# Design review: a minibinder for a Tumebacillus KOW domain-containing protein

The target, a KOW domain-containing protein from Tumebacillus (possibly one domain of it): MRPHLGQIVLVTQGKETGNYAVIVGIPGPKTVLLADGAKRKSDAPKRKNLAHIQLLPHRDEVLTAELEQKGQVQNALLRGCLNRFKRSFVQSNDEAKRGSDLSGER

The starting design, an 84-residue minibinder: NKEKKKVKKTARELKKLFEKEIEKYEKEFGKLKNDDEAEKMFKKLQKITAKYFKKKKLSERIKEKAMKPVVKIMNKLIMENMVQ

A model of the two together, with the target as the first chain:
């Protein structure tokens, strides 16, 4: 599997092991830029080697579209992306869609 | 300790359900051919997980703790079923 913009990953090495993050950049063939909209904000993404993450076959449609169109995303959208991912494990498809409507901060 | 055993049991039971779904797919269509097919399978396994959590009426704490091992199992099984 290859890295894609808007793809969710599980961090497997380092301080943030066990956390989910989103690919917001692909600076090289074995490297990604990660953000979560909380500890790792979109304006200061973390560079990670592919060996230190698990690529999950899951891309957030809303976030991916924004990244492809603008090349950047707001922190609230990143947090919404990760929330939708987590909710998809505990809710039906209809319930997961309801949770995609975020309001508030940028 | 009792919570850890419940999380392990949950992950083990879901692994069996994931294996059945992947085997069913493989019999009909073969291995997953590309990233799009892997994504569709991952979504199917997510739905299976959600249905299992609802059916077993697991607490939010158990679901939260089970999510990471379950995601790891899903990813491993999908990658093992991909071509190349």
């Amino acid at each position: 599997m290859r890295p894609h913009l808007g793809q969710i990953v599980l961090v497997t090495q380092g301080k943030e092991t066990g956390n989910y993050a989103v690919i917001v950049g692909i600076p090289g063939p074995k490297t990604v830029l990660l953000a979560d909209g909380a500890k790792r904000k979109s304006d200061a993404p973390k560079r990670k080697n592919l060996a230190h993450i698990q690529l999950l076959p899951h891309r957030d449609e809303v976030l991916t579209a924004e990244l492809e169109q603008k090349g950047q995303v707001q922190n609230a959208l990143l947090r919404g992306c990760l929330n939708r991912f987590k909710r998809s494990f505990v809710q039906s498809n209809d319930e997961a869609k309801r949770g995609s409507d975020l309001s508030g901060e940028r | 300790n009792k919570e850890k055993k419940k999380v392990k049991k949950t992950a083990r039971e879901l692994k069996k359900l994931f294996e059945k779904e992947i085997e069913k797919y493989e019999k009909e269509f073969g291995k997953l051919k590309n990233d799009d097919e892997a994504e569709k399978m991952f979504k199917k396994l997510q739905k299976i997980t959600a249905k299992y959590f609802k059916k077993k009426k697991l607490s939010e704490r158990i679901k939260e703790k089970a999510m990471k091992p379950v995601v790891k199992i899903m990813n491993k099984l999908i990658m093992e079923n991909m071509v190349q």

The binder's second and third helices lay across the target's N-terminus, strand residues L10 and Y20, the L55–H58 stretch, and a helix bearing F85, S88, F89 and V90. The site combined hydrophobic side chains with accessible backbone groups. All structures and binding outcomes here were computed predictions, not measurements.

## Trial 1: Q46Y+T49F

On helix 2, Q46 hydrogen-bonded to target S88, and both it and T49 touched target F89. With aromatics at both positions, the model judged binding far less likely than for the start, which remained the reference. No reliable pose emerged. The rings may have crowded the target helix, though neither swap was tested alone.

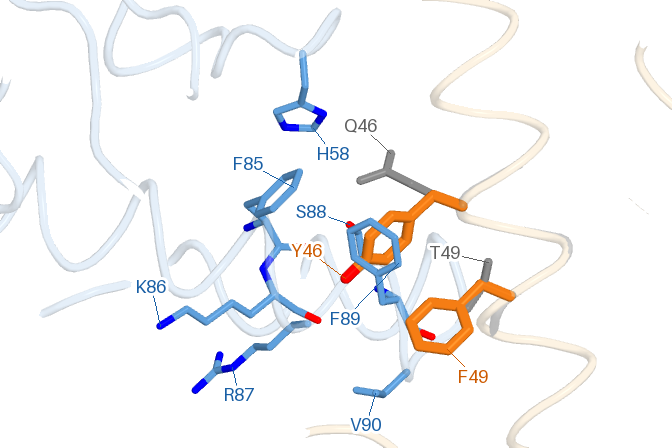
Q46Y+T49F is laid onto the earlier pose, with old side chains gray, new ones orange, and target residues, including S88 and F89, blue. Only one of the repeated predictions is pictured each time, with dashes for its possible hydrogen bonds; only those that persist from model to model count as bonds in the text.

## Trial 2: Q46K+K54R

Lysine replaced Q46 beside target S88 and F89, and arginine replaced K54, which had no consistent partner. Predicted binding became more likely, making this the reference. K46 kept those contacts and added a hydrogen bond to target H58, while R54 only grazed target S92. Lysine's reach may have helped, but the credit could not be divided.

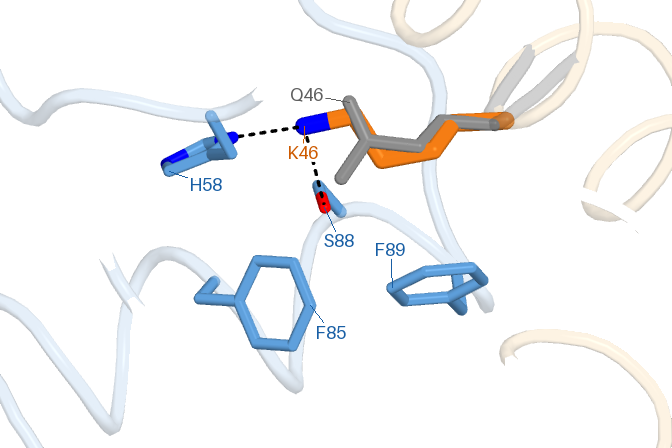
Q46K is shown with target H58, F85, S88 and F89.

## Trial 3: A50L+M79E

A50 on helix 2 lightly brushed target S88, F89, Q91 and S92, while M79 on helix 3 rested against target M1 and P57. The variant was far less likely to bind, by the model, and was dropped. L50 reached target F89 and V90, but E79 merely skimmed target L55. Binder K46 lost its bond to target H58, and binder I78 left target P57. Putting a charge in place of methionine's hydrophobic packing was a plausible cost.

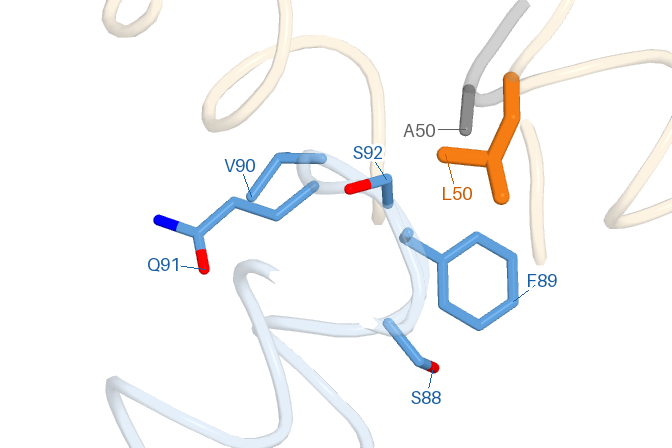
A50L appears beside target residues S88 through S92.

## Trial 4: A50N+V71I

A50, loosely placed near target S88, became asparagine. On helix 3, V71, which touched target L56 and F89, became isoleucine. The model rated this pair more likely to bind, and it became the reference. N50 hydrogen-bonded to the backbone of target S88, and I71 contacted target Y20, L56, F85 and F89. The added bond, fuller packing or both apparently outweighed losing binder K46's bond to target H58.

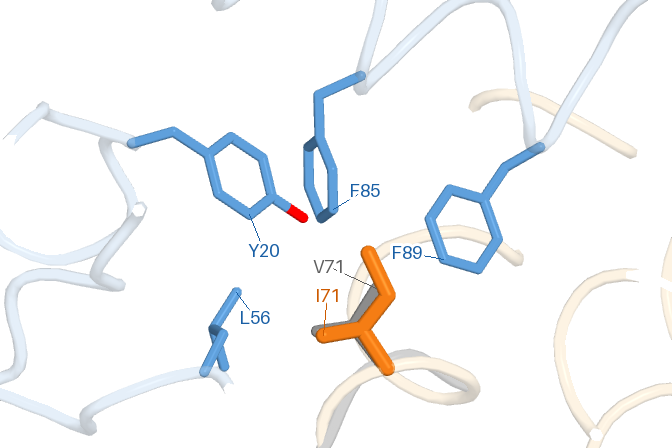
V71I is shown among target Y20, L56, F85 and F89.

## Trial 5: N75F

N75 on helix 3 hydrogen-bonded to the backbone of target L55 and leaned on target L56. Phenylalanine made modelled binding far less likely, so the reference stood. The complex could not be placed with confidence. A ring cannot replace the amide's backbone bond, which probably mattered, and its bulk may have added strain.

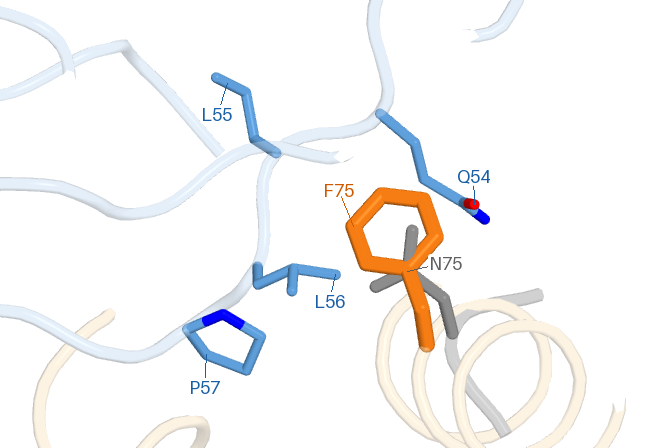
N75F appears beside target Q54, L55, L56 and P57.

## Trial 6: E39V+I71W

E39 on helix 2 touched target P57 and H58 and bonded to the backbone of target R59. I71 sat among target Y20, L56, F85 and F89. This pair was predicted to be far less likely to bind and was discarded. Its pose was uncertain. Tryptophan may have overfilled a space that suited isoleucine, while valine could not make glutamate's hydrogen bond.

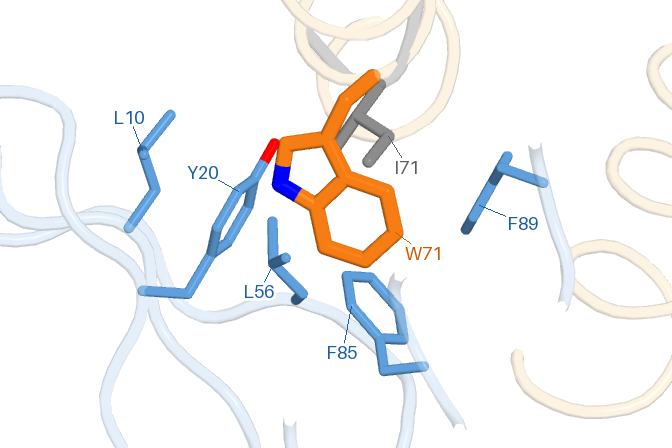
I71W is laid onto the earlier pose among target L10, Y20, L56, F85 and F89.

## Trial 7: M79V

Valine replaced the methionine lying against target M1 and P57. By the model, binding was far less likely, and M79 stayed. V79 kept only a glancing contact with target M1. Hydrophobicity alone seemed insufficient here: the position probably needed methionine's long, flexible, nonpolar chain, which also fitted the earlier result with glutamate.

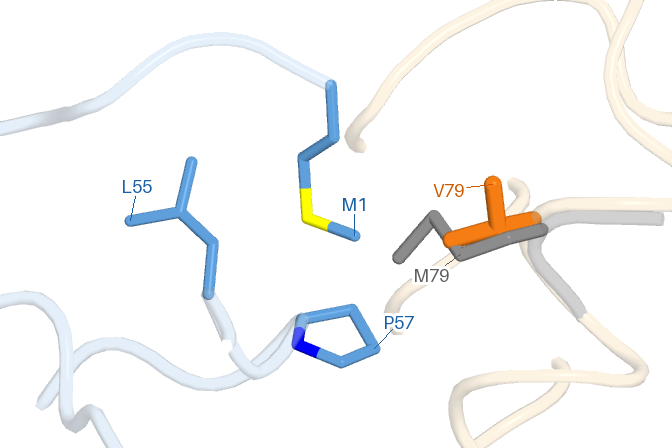
M79V is shown with target M1, L55 and P57.

## Trial 8: E39Q+N75D

These swaps removed a charge from E39, beside target P57–R59, and added one at N75, beside target L55 and L56. The model found the variant far less likely to bind, leaving the reference unchanged. It gave no dependable pose. Aspartate matches asparagine's shape but cannot donate a hydrogen bond to a backbone carbonyl, a possible explanation, although E39Q could also have contributed.

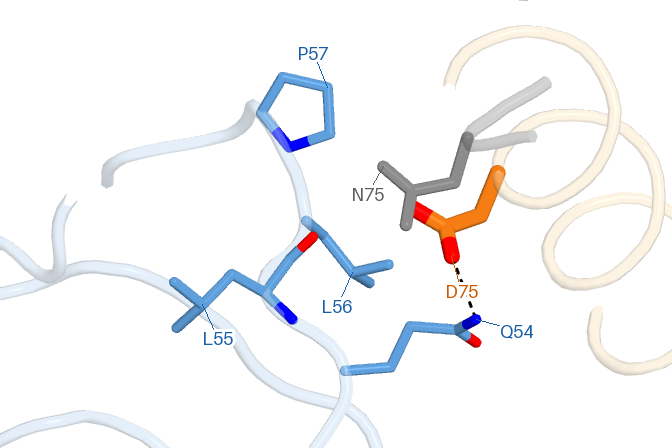
N75D appears alongside target residues Q54 through P57.

## Trial 9: K46F+N75M

K46 hydrogen-bonded to target S88, and N75 to the backbone of target L55. Making both nonpolar left predicted binding far less likely, and neither swap was kept. F46 settled against target F85 and F89, and M75 against target Q54, L56 and P57. Binder K68, M74 and M79 also lost interactions. The new packing apparently could not repay the missing hydrogen bonds.

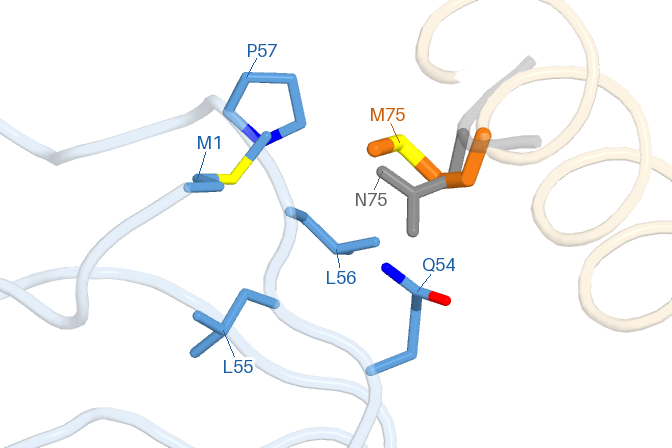
N75M is shown with target M1 and Q54 through P57.

## Trial 10: D35A

D35 on helix 2 touched target M1 and hydrogen-bonded to target H4 and the backbone of target R2. Alanine was far less likely to support binding in the model, so D35 was retained. No trustworthy pose remained, suggesting that the carboxylate anchored this end of the helix to the target's N-terminus.

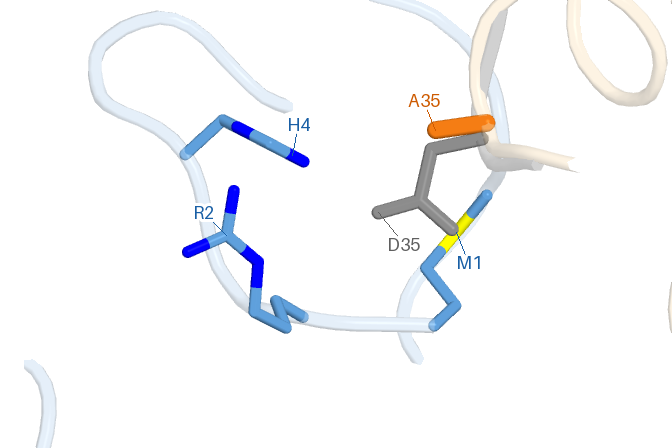
D35A is laid onto the earlier pose beside target M1, R2 and H4.

## Trial 11: K68S

K68 on helix 3 lay against target L10 and G18 and bonded to the latter's backbone. Serine made binding less likely, by the model, and was not adopted. S68 found a hydrogen bond to target Y20 but gave up lysine's contacts. Binder D35 also lost its bond to target H4, and binder M79 left target P57. Serine was probably too small to preserve the local packing.

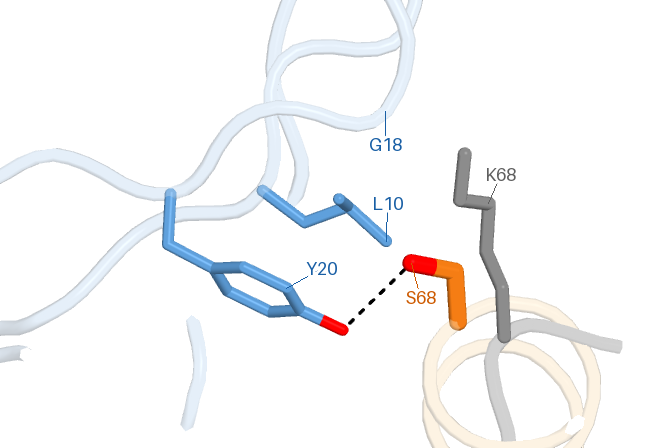
K68S appears with target L10, G18 and Y20.

## Trial 12: K46L+N75W

Leucine replaced K46 at target S88 and F89, and tryptophan replaced N75 at target L55 and L56. The prediction was that binding would be far less likely, and the reference held. With no credible pose, the cause was uncertain, but the swaps removed the same polar side chains as in trial 9.

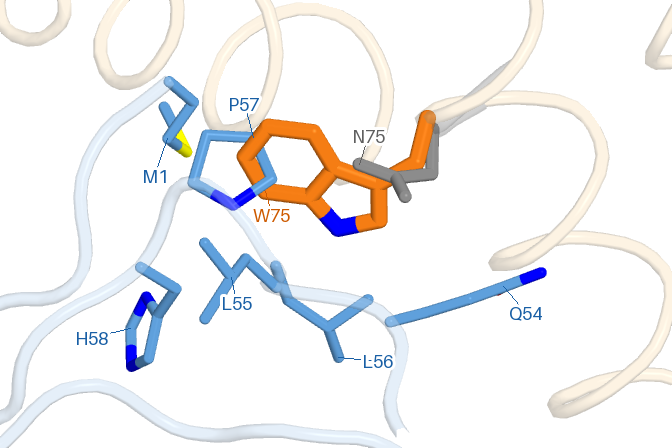
N75W is laid onto the earlier pose near target M1 and Q54 through H58.

## Trial 13: E60V+K63R

On helix 3, E60 sat near the like-charged target E95, while K63 touched target V90 and bonded to its backbone. The model considered the variant more likely to bind, and it became the reference. R63 preserved lysine's contacts and formed a salt bridge with target E95, while V60 just brushed target V90. Less repulsion, added attraction or both could explain the gain.

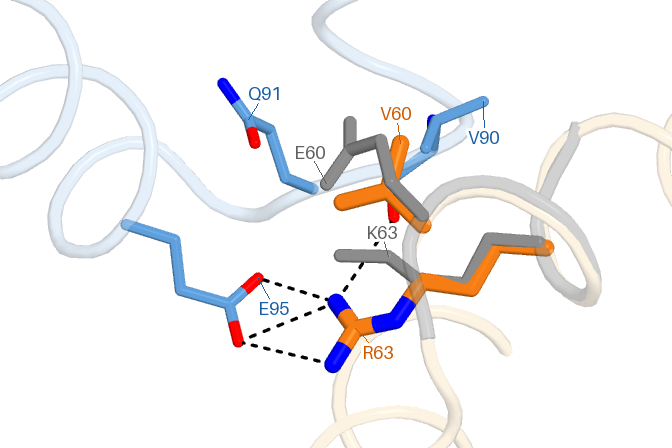
E60V+K63R is shown with target V90, Q91 and E95.

## Trial 14: K68T

Threonine replaced the lysine contacting target L10 and G18. Binding became more likely in the model, and the swap joined the reference. T68 hydrogen-bonded to target Y20, as serine had, but also stayed against target L10. Its extra methyl group probably made the difference. Elsewhere, binder R54 gained a bond to target S92, and binder M67 lost contact with target F85.

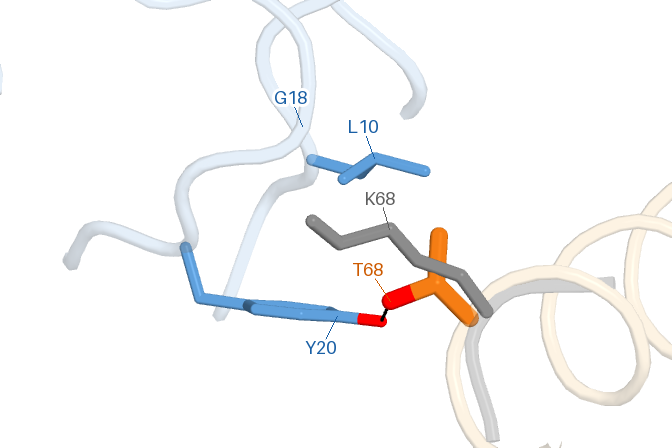
K68T appears with target L10, G18 and Y20.

## Trial 15: M67P

M67, within helix 3, contacted target Y20, K86 and F89. With proline, the design was predicted to be far less likely to bind and was set aside. P67 touched only target F89, and binder D35, F53 and R54 lost interactions. Proline lacks methionine's reach and may also have distorted the helix.

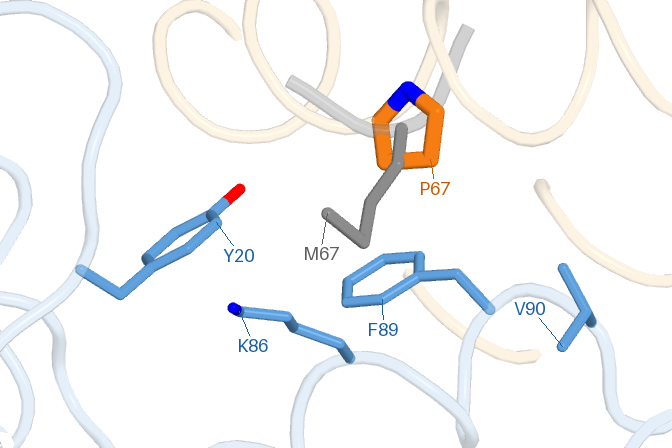
M67P is shown among target Y20, K86, F89 and V90.

## Trial 16: T68Q+I71V

T68 engaged target L10 and Y20, while I71 lay among target Y20, L56, F85 and F89. The model rated the pair less likely to bind, so the reference remained. Q68 still touched target L10 but lacked the bond to Y20, and V71 reached only target L56 and F89. Binder D35 also lost its backbone bond to target R2. Either swap could have loosened the fit around target Y20.

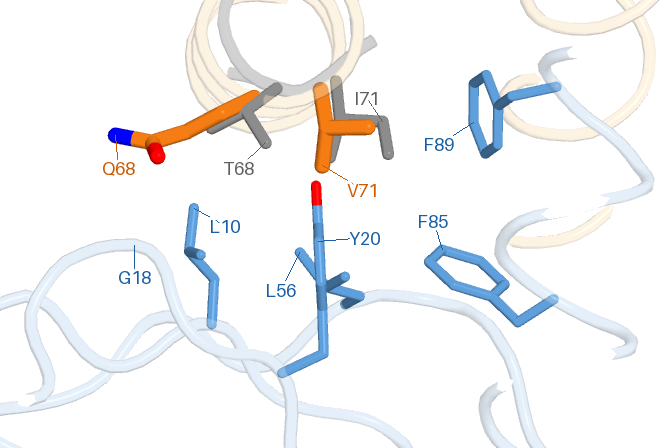
T68Q+I71V appears with target L10, Y20, L56, F85 and F89.

## The final design and what the target wants

The best design came from trial 14 and carried Q46K+A50N+K54R+E60V+K63R+K68T+V71I. By the model, it was far more likely to bind than the start, and its interface was confidently predicted.

Final sequence: NKEKKKVKKTARELKKLFEKEIEKYEKEFGKLKNDDEAEKMFKKLKKITNKYFRKKKLSVRIREKAMTPVIKIMNKLIMENMVQ

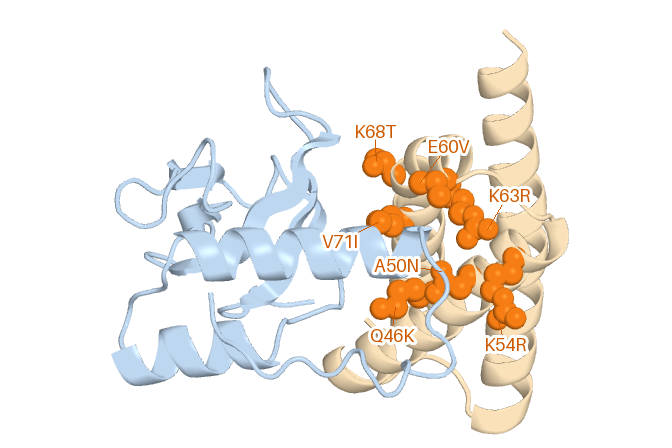
The final complex shows the target in pale blue and the binder in pale orange, with side chains changed from the start as orange spheres.

The predictions favored a hydrophobic center, with binder F42, F53, M67, I71 and M74 gathered around target F89. Isoleucine appeared to suit position 71, while position 79 called for methionine's reach toward target M1 and P57. At 68, threonine combined packing against target L10 with a bond to Y20.

Around that center, they favored polar side chains that bonded to the target backbone: binder D35 to target R2, N50 to S88, R63 to V90, and N75 to L55. Binder K46 and R54 added bonds to target S88 and S92. A less negative surface near target E95 also seemed useful, although R63's salt bridge was not among the final contacts.

The clearest things to avoid were trimming binder D35 or M79, replacing the N75 amide, and placing proline at 67 or serine at 68. Hydrophobic residues at 46 and tryptophan at 71 also accompanied large predicted losses, but only in paired swaps, so their individual costs remained unknown.